Reshaping a minibinder against a bacterial Ig domain

The surface this binder covers is a patch of beta strands and neighbouring loops toward the C-terminal end of the target, a bacterial Ig domain-containing protein from Bacillaceae. It offers a tyrosine ring and a threonine to lean against, accessible backbone groups, and several positively charged side chains.

The target sequence, which may be only part of the full protein, is: MEDKTAPTAPTVNPFGDNQLTITGKAEAGAKVTIKRGKTVLGTGTTSSKGTYSVRIKSKQKAGTVLTAYATDKAGNTSAGKSIKVEDKTAPTAPTVNPFGDNQTTITGKAEAGAKVTIKRGKTVLGTGTTSSKGTYSVRIKSKQKAGTVLTAYATDKAGNTSAGKSFKVTDKTAPGVPTAGKVTYKSTKVSGKAEKYATVYIYNGSHYVGKATASSKGAYTVHMKKQKRGSTLKIYAKDKAGNKSKYRYVRVK

The starting design is a helical minibinder of 67 residues: GADDALLDLLSELQGAPPEQRRQLIAQFIDQNPGALPAFERLMRQMPGDPELRRYFDLFREIWRARQ

A model of the two together, with the target as the first chain:
Amino acid sequence: MEDKTAPTAPTVNPFGDNQLTITGKAEAGAKVTIKRGKTVLGTGTTSSKGTYSVRIKSKQKAGTVLTAYATDKAGNTSAGKSIKVEDKTAPTAPTVNPFGDNQTTITGKAEAGAKVTIKRGKTVLGTGTTSSKGTYSVRIKSKQKAGTVLTAYATDKAGNTSAGKSFKVTDKTAPGVPTAGKVTYKSTKVSGKAEKYATVYIYNGSHYVGKATASSKGAYTVHMKKQKRGSTLKIYAKDKAGNKSKYRYVRVK
Amino acid sequence: GADDALLDLLSELQGAPPEQRRQLIAQFIDQNPGALPAFERLMRQMPGDPELRRYFDLFREIWRARQ
Repeated sequence: MEDKTAPTAPTVNPFGDNQLTITGKAEAGAKVTIKRGKTVLGTGTTSSKGTYSVRIKSKQKAGTVLTAYATDKAGNTSAGKSIKVEDKTAPTAPTVNPFGDNQTTITGKAEAGAKVTIKRGKTVLGTGTTSSKGTYSVRIKSKQKAGTVLTAYATDKAGNTSAGKSFKVTDKTAPGVPTAGKVTYKSTKVSGKAEKYATVYIYNGSHYVGKATASSKGAYTVHMKKQKRGSTLKIYAKDKAGNKSKYRYVRVK
Repeated sequence: GADDALLDLLSELQGAPPEQRRQLIAQFIDQNPGALPAFERLMRQMPGDPELRRYFDLFREIWRARQ
């Protein structure tokens, strides 16, 4: 059947600067032509269900105006339907500086002006805006346990969100100061309590004396050579992550 | 003796908030007038201990102010 009436203008779904396929609705069987000004970027035929999919040769810059036309079998061409190419290019994922279980501020680099979001799973822990120099600082409400995996995202002003940057919270919490029993010039050991599984080190001045690992109950015993009366021992613990306690000073009596 | 009392002070300082340390040292000095030589002996035994040196410098400052 020959149709002398032009088809209605096509609809055009939102289309971004990262895409090559333009979609929408038009009269079934109509040829859809996508133009930039006078330049034809691509054509496609509208399905029996009234949908079309036009592949174009190259991506278009955000802000570019594209116009869709529908032409029926009789050669009648619709009015144009114009759209503006959207900014759909996501920023690169943020970098994340080392972050420990004793901290509440996450820092790193991201696209200037982007909003950085820190998540634990689906839970947002905090957000911050990246400076003009590309640095960000996101404060979160509470410390996170060592070993927890967090993810950082950057979202630009157009609403495009980067891939996630996963990072693990490191163990930065130092063990407590070990206790120590009395030490005399006759002593060949030092016993006490420390954080369980931490290694207790003993020095006399700058001289290494000995070490031992605290048990599951926090008990330790360092075996050592006798030390001179009046000298001062320096005792500290180091956990598996390498965090070092403050010192306990014990005089040899 | 002053040497033993000093080690107790150091343990107390490590556990105390920084704003309390000056008063703890001042009280200790008032109770132990011979304590500076003891601390000097300790410093000679412990070369290269930056935390201990910070306490010693603060102790010496307060001690001299009370002479």

All structures and binding outcomes described here are computational estimates, and none has been measured.

At the start, the binder's first helix lies along target residues 246 to 251. Binder Asp4 forms a salt bridge with target Arg251, while binder Leu7 and Leu10 rest against target Tyr249. From the third helix, Leu42 and Gln45 meet target Thr232. In the binder loop that follows, Met46 touches target Gly205, Thr232, Lys234 and Tyr249, and Asp49 pairs with target Lys234.

Round 1 tries Gln45His, and in a word the prediction is neutral. The glutamine hydrogen-bonds to target Thr232 and the backbone of Gly230. Histidine instead bonds to target Asn204 and the backbone of Gly205 and Thr232, nestling against those residues. One polar arrangement seems to replace another of similar worth, and Gln45 stays.

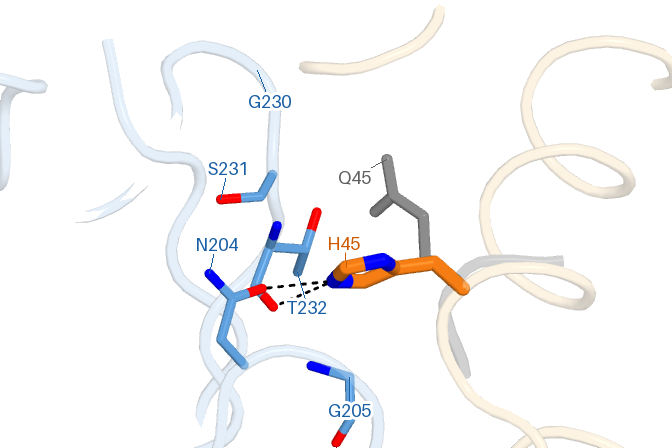
Gln45His, with the old side chain in gray, the new one in orange, and target residues including Asn204, Gly205, Gly230 and Thr232 in blue. Throughout, dashed lines are the polar contacts of just the one model drawn; the text counts only contacts that most of the models share.

In round 2, Leu7Val/Met46Phe leaves the binder's predicted hold on the target tighter. Valine keeps the contacts with target Tyr249 and Arg251 but gives up Val250, and phenylalanine has the same target neighbours as methionine. Elsewhere, binder Glu51 comes to touch target Lys246, and binder Gln45 loses its hydrogen bonds. A rigid ring may fill the space beside Tyr249 better, but the credit cannot be divided between the substitutions. Both are carried forward.

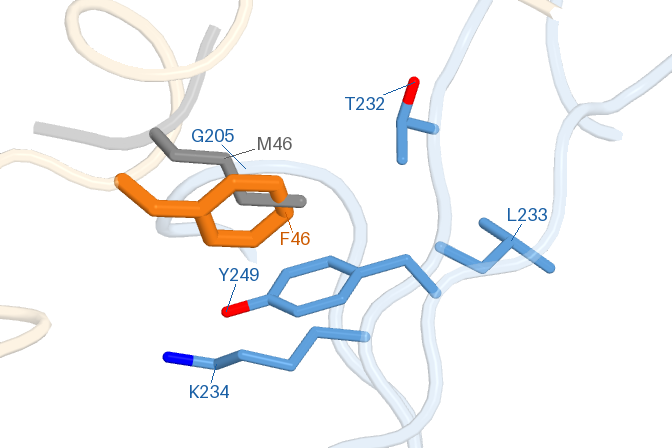
Met46Phe among target Gly205, Thr232, Leu233, Lys234 and Tyr249.

Round 3 enters Asp3Pro, with a predicted effect unfavorable for binding. In the best design so far, Asp3 lies against target Arg251, and the variant cannot be placed reliably on the target. Proline removes a negative charge near that arginine and constrains the start of the first helix, either of which could matter.

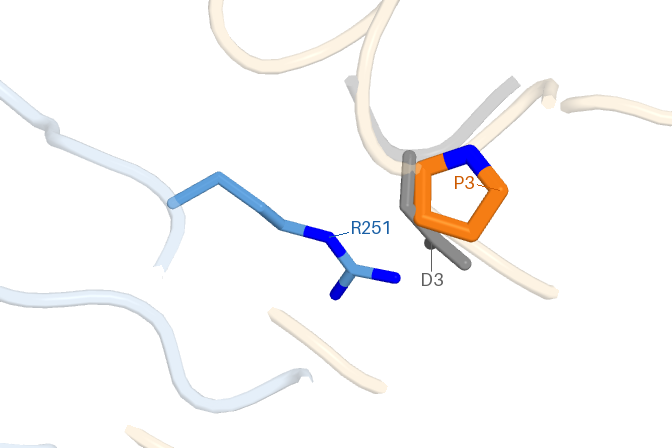
Asp3Pro beside target Arg251.

With Val7Tyr/Leu42His in round 4, the modelled interaction is severely undermined. Val7 ordinarily touches target Tyr249 and Arg251, and Leu42 touches target Thr232, but the variant has no dependable bound arrangement. Tyrosine may be too bulky or histidine too polar, and the pair does not tell us which.

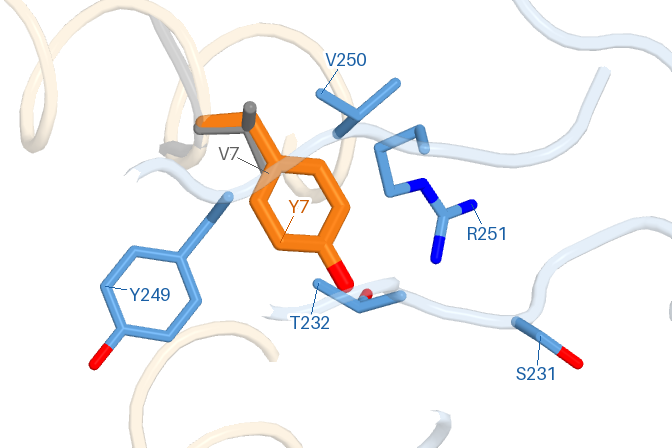
Val7Tyr near target Tyr249, Val250 and Arg251, with the variant laid onto the earlier design's pose.

Round 5 tries Leu42Ala/Glu51Gly, and the prediction, put briefly, is far worse. This cuts back the side chains that meet target Thr232 and Lys246, and the binder's position becomes uncertain. Glycine may also loosen the fourth helix, where Glu51 sits, though this round alone cannot apportion the loss.

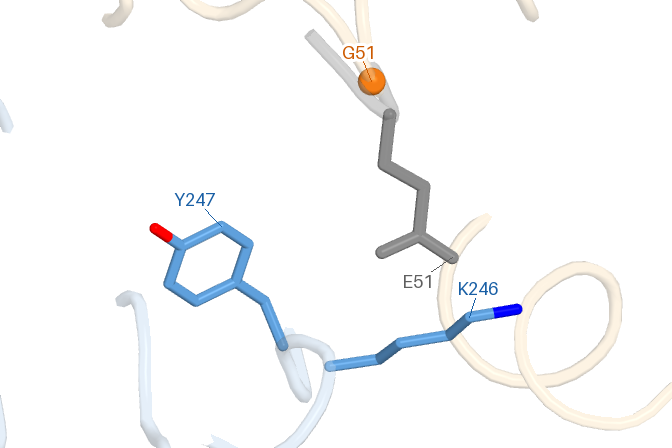
Glu51Gly beside target Lys246 and Tyr247.

In round 6, Asp3Tyr leaves the computed hold much looser than that of the best design so far. No trustworthy placement shows what becomes of the contact with target Arg251. Proline and tyrosine have very different shapes, yet both remove the negative charge and both do harm, which suggests that the aspartate's charge is useful here.

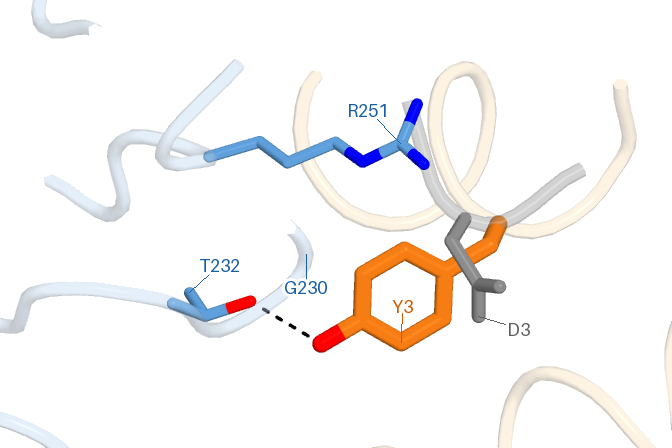
Asp3Tyr with target Gly230, Thr232 and Arg251.

Round 7 enters Leu42Ala alone, and the expected effect on binding is strongly unfavorable. Leucine reaches target Thr232, whereas the alanine variant settles into no convincing position. A methyl group is probably too short to span the gap or support the binder's own packing. This substitution is thus enough for a large loss even with binder Glu51 intact.

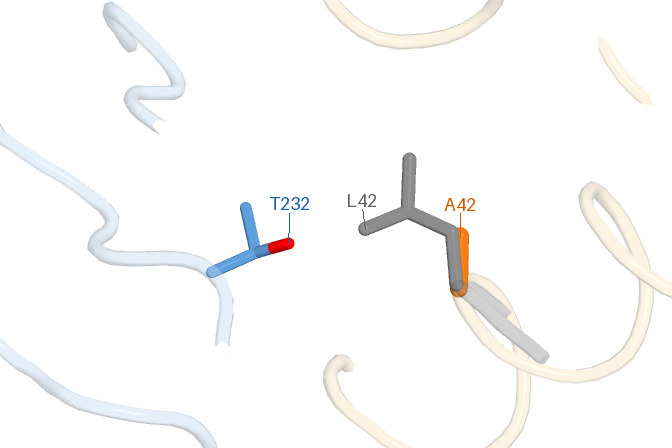
Leu42Ala opposite target Thr232.

Owing to Leu10Gly in round 8, the predicted interaction is badly weakened. Leu10 lies against target Tyr249, and without it the complex cannot be modelled with confidence. Glycine offers the ring no side chain and also tends to destabilize helices, so the cost may be to both contact and fold.

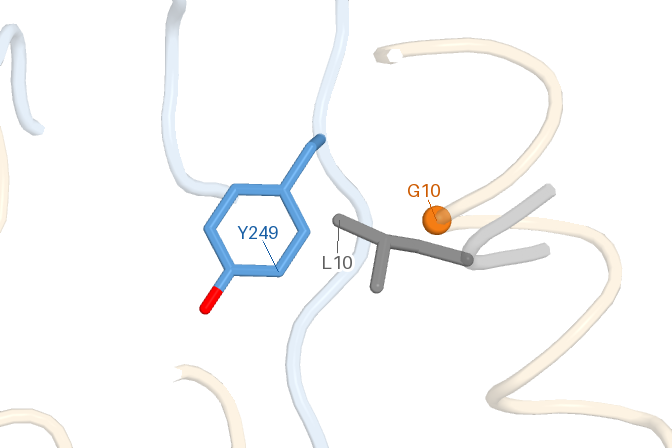
Leu10Gly beside target Tyr249.

Round 9 tries Asp4Trp, and the computed verdict is much worse. Aspartate forms the salt bridge to target Arg251, which a large neutral ring cannot do. The variant's placement is unreliable, so lost charge pairing is a likely explanation, with crowding another possibility.

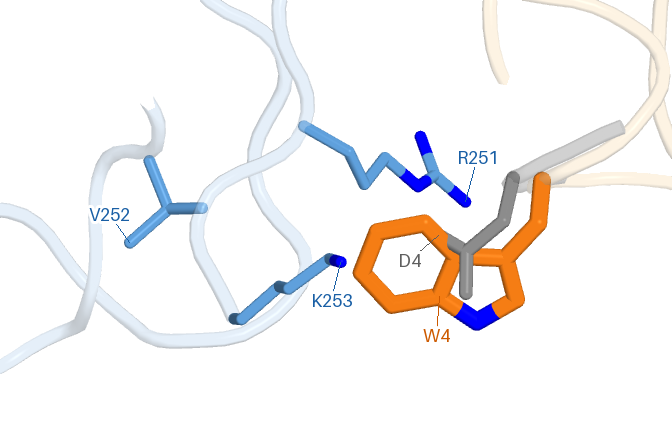
Asp4Trp near target Arg251, Val252 and Lys253.

In round 10, Leu10Lys/Glu51Gln leaves the predicted grip far looser. The original residues touch target Tyr249 and Lys246 respectively, and the new contacts cannot be read with any certainty. Together the substitutions remove a hydrophobic side chain and make the binder more positive against an already positive surface. Either could be responsible.

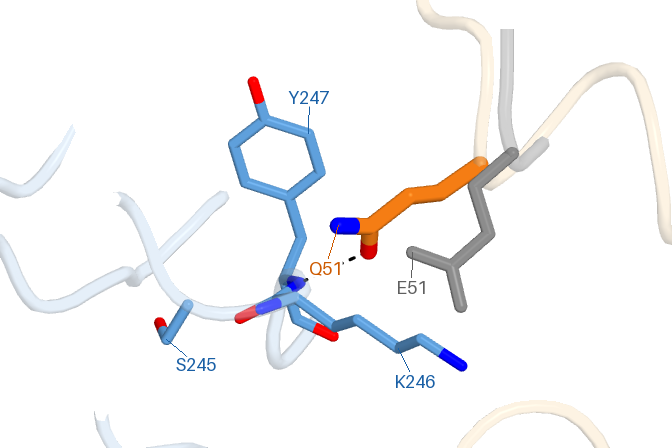
Glu51Gln near target Ser245, Lys246 and Tyr247.

Round 11 enters Leu42Arg, with a modelled effect that is very unfavorable for binding. A nonpolar contact with target Thr232 gives way to a poorly defined complex. Arginine has ample length, so reach alone is evidently insufficient. Its charge is probably costly to bury, especially in this basic patch.

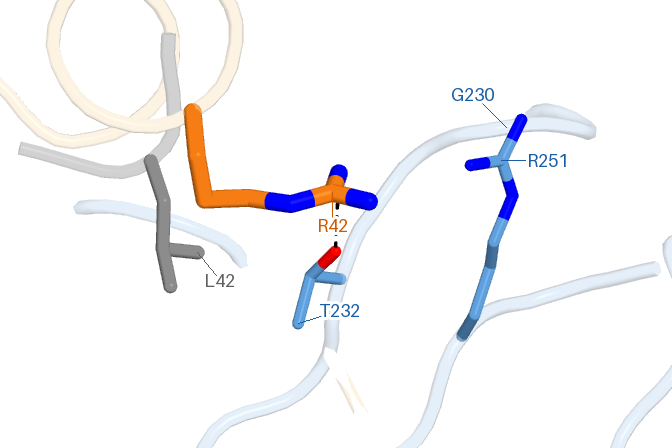
Leu42Arg with target Gly230, Thr232 and Arg251.

With Leu10Val in round 12, the computed interaction is weakened. Valine still touches target Tyr249, and binder Glu51 even gains a salt bridge to target Lys246, so the contacts do not explain the loss. Valine's shorter reach and poorer fit to helices might. The penalty is milder than with glycine, but Leu10 stays.

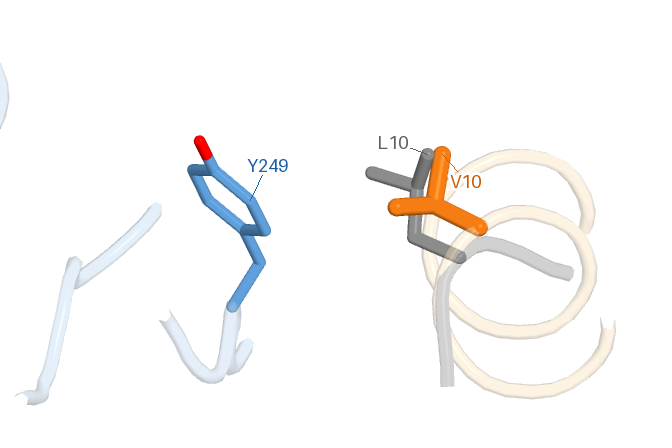
Leu10Val against target Tyr249.

Round 13 tries Leu42Met, and in a word the prediction is better. Methionine keeps the contact with target Thr232 and extends to Tyr249, while binder Glu51 gains a salt bridge with target Lys246. That bridge also appears with Leu10Val without rescuing it, so the added packing is the more persuasive explanation. Methionine seems to supply the reach that alanine lacks without the charge of arginine. It joins Val7 and Phe46 in the best design so far.

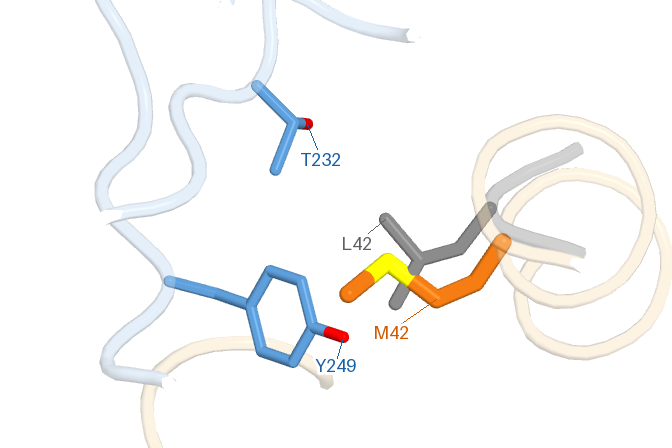
Leu42Met with target Thr232 and Tyr249.

In round 14, Asp4Trp/Leu52Gln leaves the expected hold much looser. Asp4 pairs with target Arg251, whereas Leu52, in the fourth helix, only grazes target Tyr249. No credible bound position emerges for the variant. Asp4Trp is already very damaging alone in round 9, so we learn little about Leu52Gln.

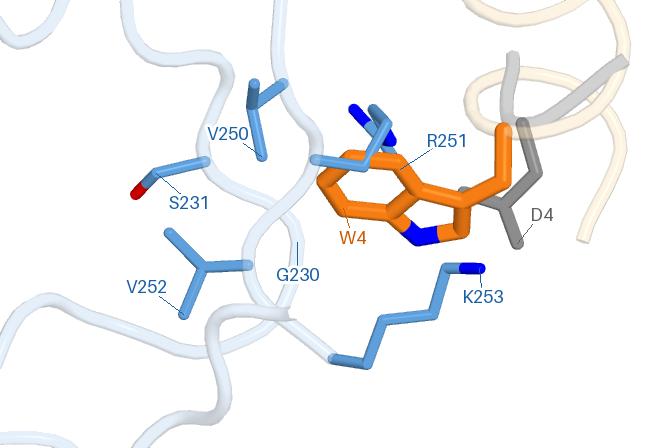
Asp4Trp near target Val250, Arg251, Val252 and Lys253, with the variant superimposed on the earlier design's pose.

Round 15 enters Phe46Tyr/Asp49Lys, and the predicted effect on binding is strongly unfavorable. Tyrosine keeps the ring's contacts and adds hydrogen bonds to the target backbone at Tyr203, Gly205, Thr232 and Lys234. Binder Gln45 also gains contacts with target Asn204, Gly205 and Thr232. Lysine at 49 still touches target Tyr247, but it loses the aspartate's hydrogen bond to Tyr249 and brings a positive charge close to target Lys234. That repulsion and lost bond plausibly outweigh the gains, although the pair alone cannot establish this.

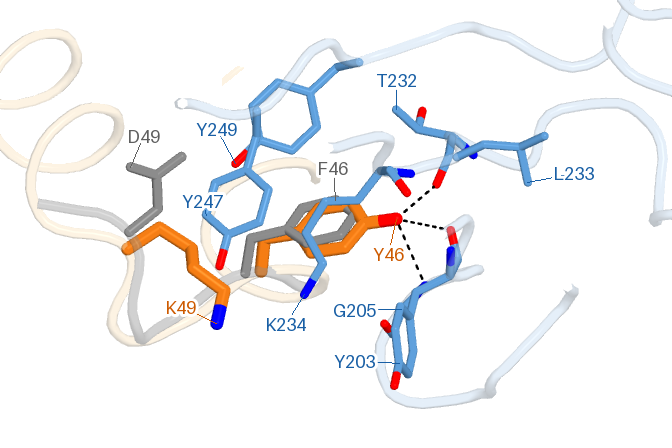
Phe46Tyr/Asp49Lys among target Tyr203, Gly205, Thr232, Lys234, Tyr247 and Tyr249.

Owing to Val7Ala in round 16, the modelled interaction is greatly undermined. Alanine still touches target Tyr249 and Arg251, but contacts shift elsewhere. Binder Met42 loses target Tyr249, and binder Asp49 loses both Tyr247 and its hydrogen bond to Tyr249. New contacts from binder Ser11, Gln14 and Gln45 do not compensate. Valine's bulk may set the first helix at a spacing that lets the rest of the binder close around Tyr249.

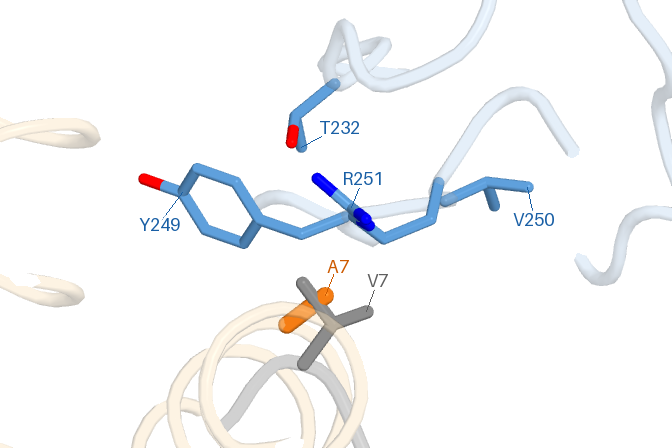
Val7Ala with target Thr232, Tyr249, Val250 and Arg251.

Round 17 tries Phe46Tyr alone, and the computed verdict is better. The ring still sits against target Gly205, Thr232, Lys234 and Tyr249, and the residue now hydrogen-bonds to the backbone of Gly205, Thr232 and Lys234. Binder Gln45 gains a contact with Gly205 and a bond to the Thr232 backbone. The added hydroxyl appears to satisfy polar backbone groups at no cost in packing, which also points to Asp49Lys as the problem in round 15. Tyr46 is kept.

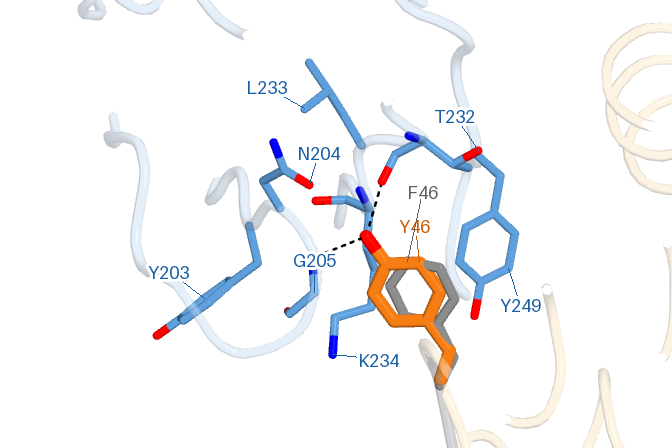
Phe46Tyr among target Asn204, Gly205, Thr232, Lys234 and Tyr249.

The best design overall carries Leu7Val/Leu42Met/Met46Tyr relative to the start. It is predicted to bind far better than the starting design, and its interface is modelled with confidence. Its sequence is: GADDALVDLLSELQGAPPEQRRQLIAQFIDQNPGALPAFERMMRQYPGDPELRRYFDLFREIWRARQ

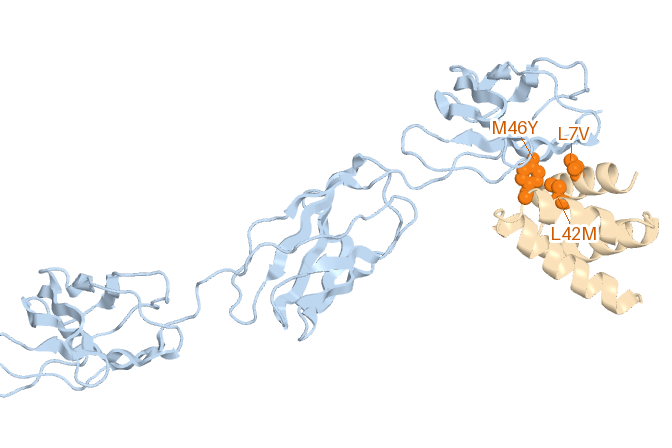
The whole final complex, with the target in pale blue, the binder in pale orange, and side chains that differ from the start as orange spheres.

What the predictions favor on this target is, first, closely fitted nonpolar packing around its Tyr249 and Thr232. Binder position 42 does best with a long, flexible, uncharged methionine, and poorly with alanine or arginine. Position 7 suits valine, with alanine apparently too small and tyrosine faring badly in the one pair that includes it. Position 10 prefers leucine to valine or glycine, perhaps partly for helix stability, since it is not among the final model's main contacts. At position 46, the favored side chain is tyrosine, which combines a ring for packing with a hydroxyl for the target backbone. Neighbouring position 45 accepts glutamine or histidine about equally.

Around that centre, the predictions favor acidic binder residues facing the basic target surface: Asp3 and Asp4 toward Arg251, Asp49 bonded to Tyr249, and Glu51 paired with Lys246, though Glu51 is never tested alone. The changes to avoid are replacing those aspartates, adding positive charge at the interface, and trimming the nonpolar side chains that the final design retains.